Biochemist: The target is large ribosomal RNA subunit accumulation protein YceD, from Chromatiaceae.

Target sequence: MVKSLPDRILPWQLARSGRTLQGQVPLAQMPQLGQEILNRQSVAEVELAFDCDEGGCCFAQGRIRADLQLVCQRCLQPVEIELDTQTKLGLMVAESEIHRWPDEYEPWIVEPEETASLWSLVEEELLLALPIVARHPLGECPQGEVPQWVVDQDKKEEQGTSQQGSSPFAVLKNFKIKDKRDP

Starting minibinder: NKPIKPLRREYRRFKLLLLLEYRKRIQRLKSSSGNPEELRRRIEREFGEYIEILEELKEEMEREAQ

Structural biologist: The structures and binding changes are all computed predictions, not laboratory measurements.

Biochemist: Give me a call on the binder mutations L19F+Q27R+L57M: keep, cut, or indifferent?

Structural biologist: Keep; predicted binding improves. On the binder's first helix, the larger F19 retains target L127 and I132 and adds E36 and L130. R27, where glutamine had no steady partner, hydrogen-bonds to target Q35 and forms a salt bridge with E36. On the second helix, M57 reaches target F175. The pose shifts, and I cannot divide the credit; all three carry forward.

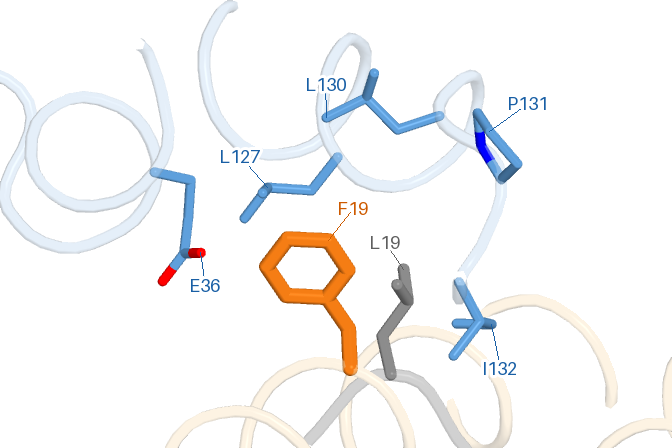
L19F beside target E36, L127, L130 and I132, with the old side chain gray, the new one orange and target residues blue. In every panel, a dashed line is a polar contact in that particular model; the text goes by what most predictions agree on, which may be fewer bonds.

Biochemist: Could you help me understand how R8Q+L16F+Y22H affects recognition of the target?

Structural biologist: Predicted recognition suffers badly, and no reliable pose emerges. Binder R8 had paired with target E106 and hydrogen-bonded to the backbone of D103 through Y105. L16 lay against target E124, L127 and L128, and Y22 against V133. Losing arginine's charge beside an acidic stretch may hurt, but any of the three could be responsible.

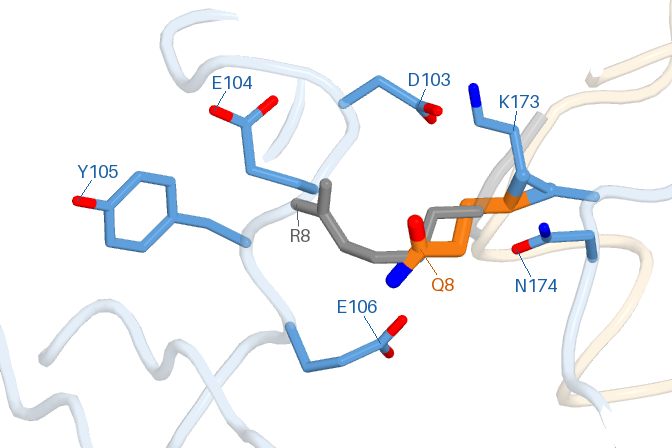
R8Q with target D103, E104, Y105 and E106.

Biochemist: Is it correct to say that I51L outperforms the best design so far?

Structural biologist: No, predicted performance is on par. Either side chain rests against target I132 from the second helix, although the pose shifts. That contact seems to tolerate both branching patterns. The binder keeps I51.

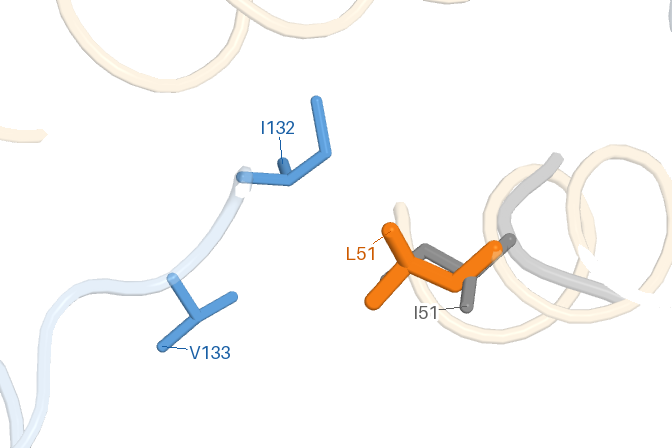
I51L near target I132 and V133, with the old binder laid onto the new pose.

Biochemist: Tighter or looser binding after Y11M+R41H+Y50L?

Structural biologist: Much looser, in the prediction, with no dependable placement of the binder. Its Y11 had no steady partner, while R41 touched target V150 and Y50 lay against target F169 and K173. Leucine may cover that surface less well than a broad ring, though this trial doesn't isolate it.

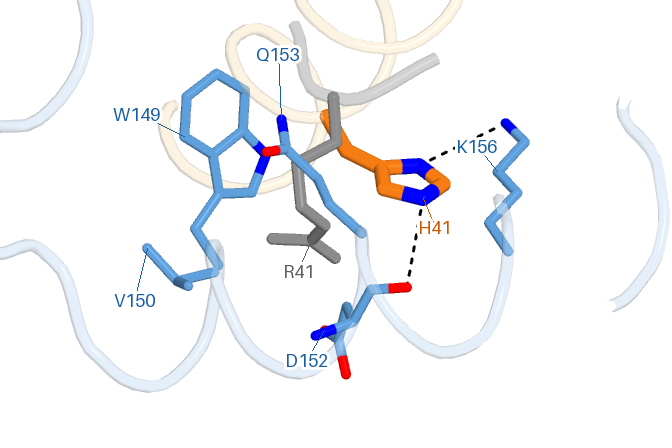
R41H with target W149, V150 and D152.

Biochemist: Will F19K+R27Q+E56K let the binder engage the target more strongly?

Structural biologist: No, it is predicted to engage far less strongly, and the pose becomes uncertain. F19K puts a charge where a ring met target L127, L130 and I132, and burying it would probably be costly. R27Q removes the charge that paired with target E36. Binder E56 had no consistent contact to lose.

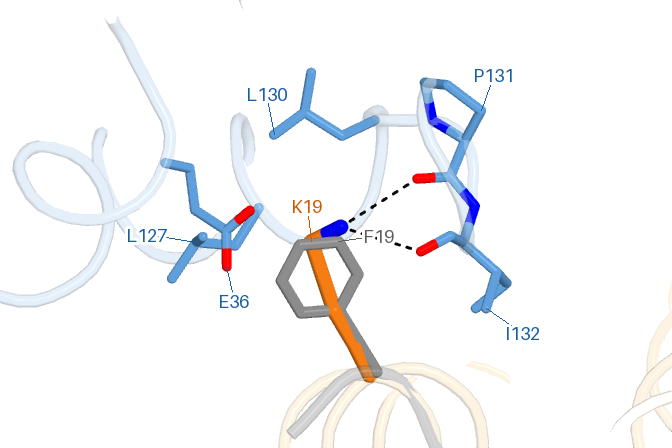
F19K with target E36, L127, L130 and I132.

Biochemist: Is it true that F14Y would leave binding unaffected?

Structural biologist: No, binding is predicted to rise. This first-helix ring keeps target L172 and trades F169 for V171 as the pose shifts. The added hydroxyl shows no hydrogen bond to the target, so the gain may come from how the binder settles. F14Y carries forward.

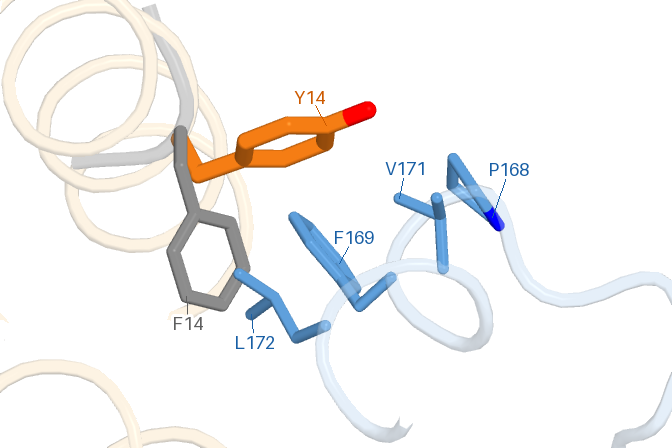
F14Y with target F169, V171 and L172.

Biochemist: What is your call on N1S: keep, cut, or indifferent?

Structural biologist: Indifferent; predicted binding is flat. Neither residue at the binder's N-terminal tip holds a contact with the target. Binder I4 picks up target D103 without evident benefit, and the mutation is set aside.

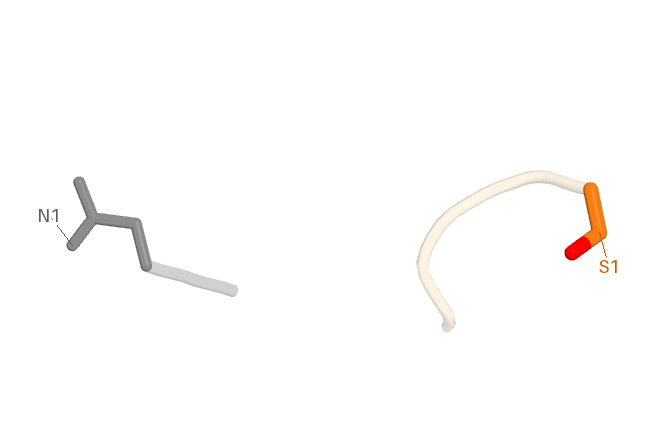
N1S, with the old binder laid onto the new pose and no target residue close enough to draw.

Biochemist: I wonder what K15Y+G48L+E56L does to recognition.

Structural biologist: Recognition suffers greatly in the prediction, and the binder adopts a different pose. Its K15 had hydrogen-bonded to the backbone of target L128 and L130, whereas Y15 finds no lasting partner. On the second helix, L48 meets target Q153 and L56 stays unengaged. Lysine's flexible, charged tip suits backbone carbonyls, so its loss is my leading suspect.

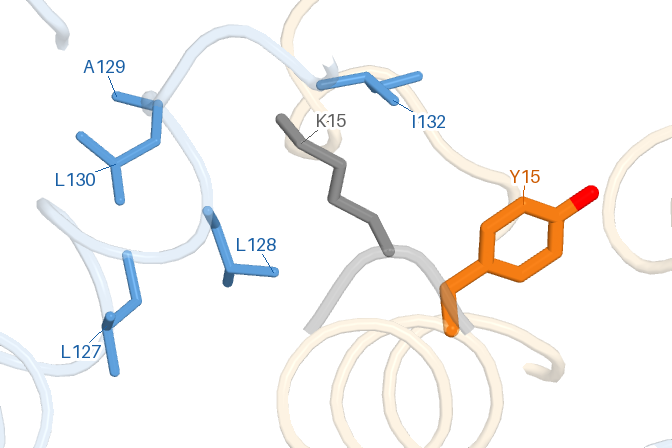
K15Y with target L127, L128, L130 and I132.

Biochemist: Would it be correct to say that R9K+E21I+R23H beats the best design so far?

Structural biologist: No, it is predicted to underperform. Along the first helix, K9 exchanges contact with target I98 for a salt bridge to E95, and I21 touches target F169 as glutamate did. H23 hydrogen-bonds to target E36 but lacks arginine's salt bridge. Binder F19 and Y22 also lose target I132, so weaker charge pairing and packing may both contribute.

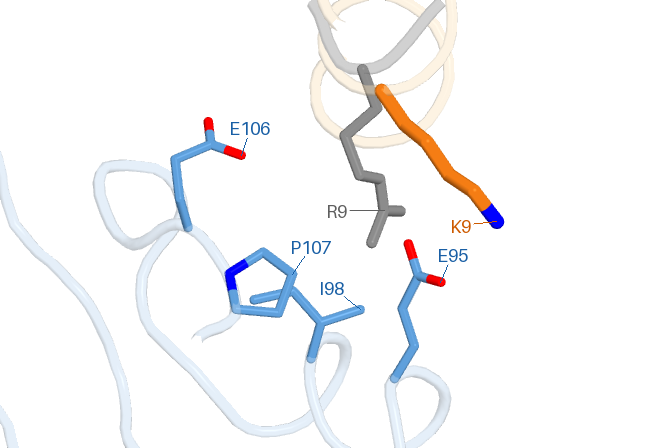
R9K with target E95, I98, E106 and P107.

Biochemist: Tighter or looser after R45Q+E49D+Y50E?

Structural biologist: Looser, as modelled. Binder Y50 had spread across target F169, A170, L172 and K173; glutamate retains only F169. The shorter D49 loses target K173, while position 45 only grazes the target either way. A carboxylate is plausibly a poor substitute for a ring on this largely nonpolar patch.

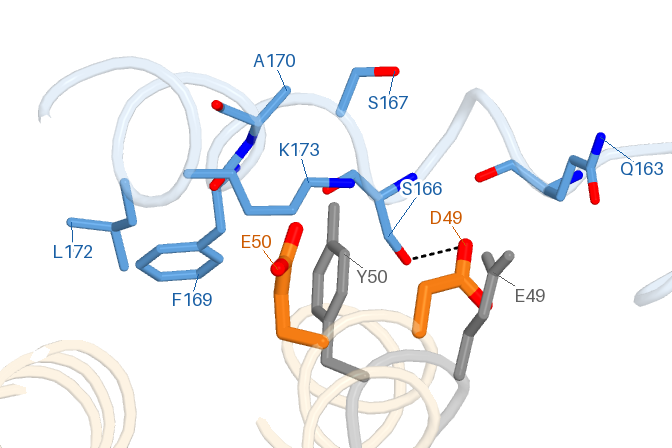
E49D+Y50E with target F169, A170, L172 and K173.

Biochemist: Will K2W+R8F+E44R make the binder engage more strongly?

Structural biologist: No, far less strongly by prediction, with no trustworthy pose. Binder K2 had no steady contact, and E44 only brushed target Q73. Phenylalanine at position 8 cannot reproduce arginine's salt bridge to target E106 or its hydrogen bonds to the nearby backbone. That again points to R8, though again other mutations come along.

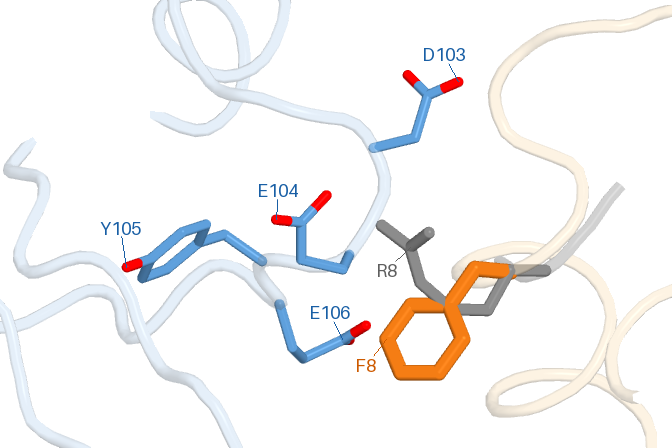
R8F with target D103, E104, Y105 and E106.

Biochemist: Is it true that Y14K would make no difference to binding?

Structural biologist: No, predicted binding drops sharply. Tyrosine sat against target V171 and L172, but lysine scarcely reaches L172. The pose shifts, and binder L17 loses target F169. This single mutation suggests that the site wants a ring's broad nonpolar face, which both phenylalanine and tyrosine supply.

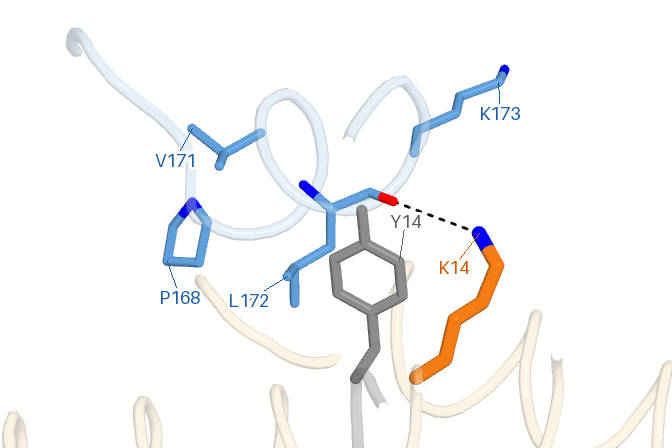
Y14K with target P168, V171, L172 and K173.

Biochemist: Keep, cut, or indifferent on L20A+E49D+Y50E?

Structural biologist: Cut; predicted binding worsens greatly. Binder D49 again loses target K173, and E50 covers less than tyrosine did. A20 only skims target Q32, where leucine packed, and binder R27 loses its hydrogen bond to target Q35. The drop exceeds that with R45Q+E49D+Y50E, hinting that L20's bulk matters too.

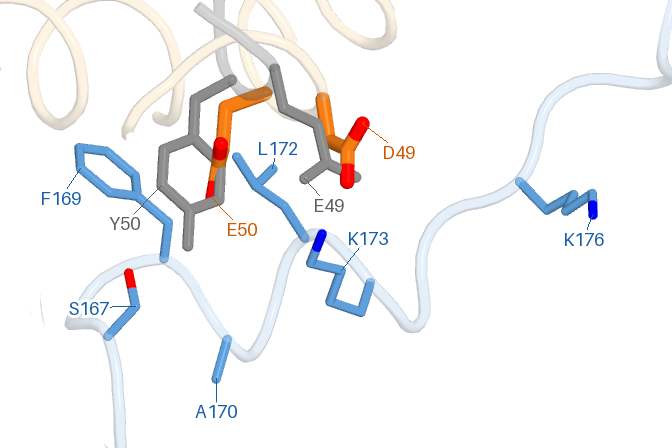
E49D+Y50E with target F169, L172, K173 and K176.

Biochemist: Help me understand the effect of N1S+L17K+R40L on recognition.

Structural biologist: Predicted recognition improves. Binder K17 keeps leucine's contact with target F169, perhaps through its hydrocarbon stem. On the second helix, L40 packs against target Q73 where arginine had hydrogen-bonded, and binder Y22 now hydrogen-bonds to that glutamine. Binder K15 adds a bond to the backbone of target L127. Since N1S alone is neutral, the gain probably comes from one or both of the others. All three carry forward.

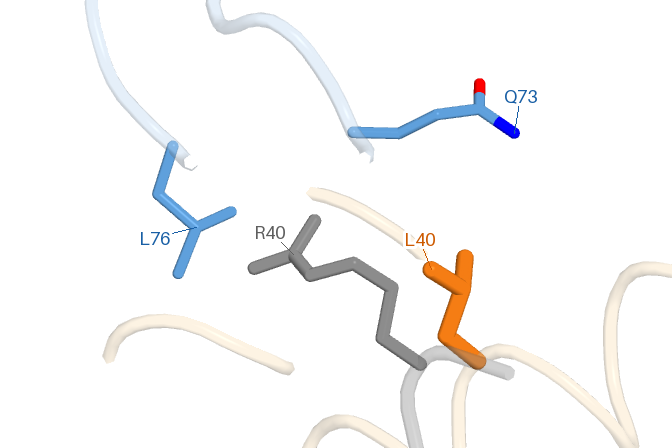
R40L with target Q73 and L76.

Biochemist: Is it correct that R23Q+Y50R+E56I outperforms the best design so far?

Structural biologist: No, it underperforms in the prediction. Binder Q23 gives up the salt bridge to target E36, and its hydrogen bond moves from the backbone of V71 to that of I132. R50 loses tyrosine's whole patch around target F169 and L172, and I56 sheds only marginal contacts. The pose shifts, and binder Y14 loses target V171 and L172. Both the missing charge and the missing ring could matter.

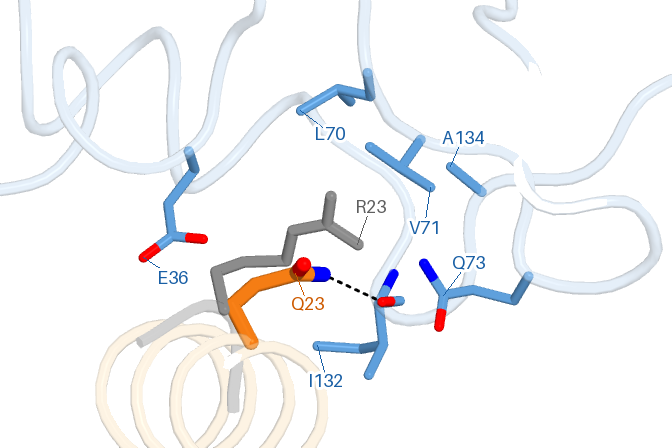
R23Q with target E36, V71, Q73 and I132.

Biochemist: Tighter or looser with Y22F+R41A+E44R?

Structural biologist: Much looser, as computed. Binder F22 still packs against target Q73, I132 and V133, but has no hydroxyl to bond with Q73. R44 bonds to that glutamine's backbone, replacing glutamate's bond to its side chain, and A41 merely grazes target D154. Disrupted hydrogen bonding around Q73 may contribute, but these modest changes don't fully explain so large a drop.

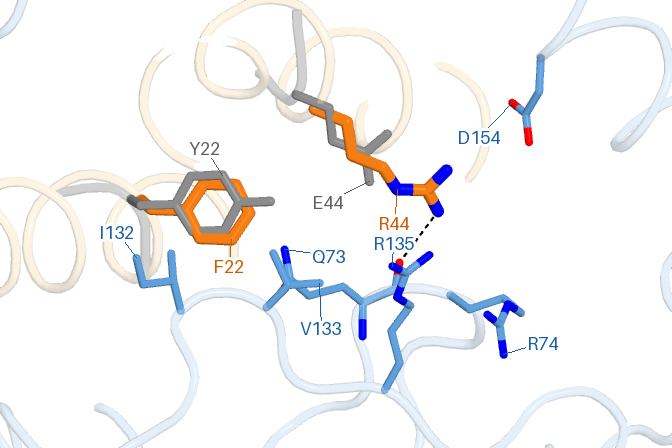
Y22F+E44R with target Q73, I132, V133 and D154.

Biochemist: Which design comes out best overall?

Structural biologist: The one carrying N1S+F14Y+L17K+L19F+Q27R+R40L+L57M. Its predicted binding is far better than the starting design's, and its interface is modelled with confidence.

Final sequence: SKPIKPLRREYRRYKLKLFLEYRKRIRRLKSSSGNPEELLRRIEREFGEYIEILEEMKEEMEREAQ

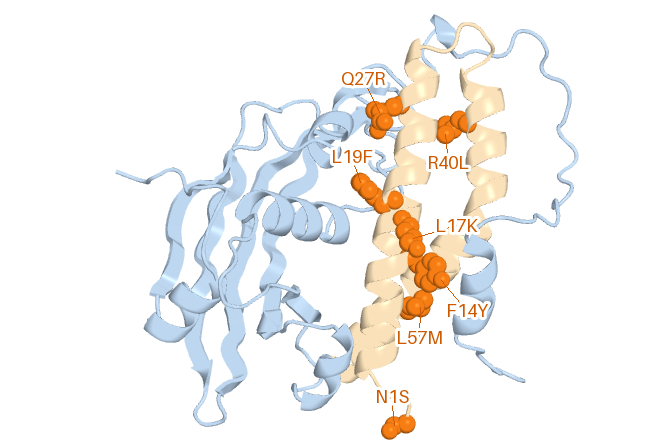
The whole final complex, with the target pale blue, the binder pale orange and side chains that differ from the start as orange spheres.

Biochemist: So what does this target want from a binder?

Structural biologist: The predictions favor a first helix with long, positively charged side chains facing the target's acids: binder K5 at D103, R8 and R12 at E106, and R23 and R27 at E36. Binder K15 supplies hydrogen bonds to the target backbone at L127, L128 and L130.

They also favor aromatic rings on two nonpolar patches. Binder F19 and Y22 cover the target's surface around I132, with Y22 also bonding to Q73, where binder L40 packs. Binder Y14 and Y50 cover the target helix around F169 to L172. Position 14 has the cleanest evidence, with tyrosine ahead of phenylalanine and lysine far behind tyrosine; the other preferences are inferred from contacts and grouped mutations.

The predictions argue against putting charges in place of the rings at binder positions 14, 19 and 50, removing the positive charges at 8, 15, 23 and 27, or shrinking L20. They leave room for conservative changes at the N-terminal tip and position 51.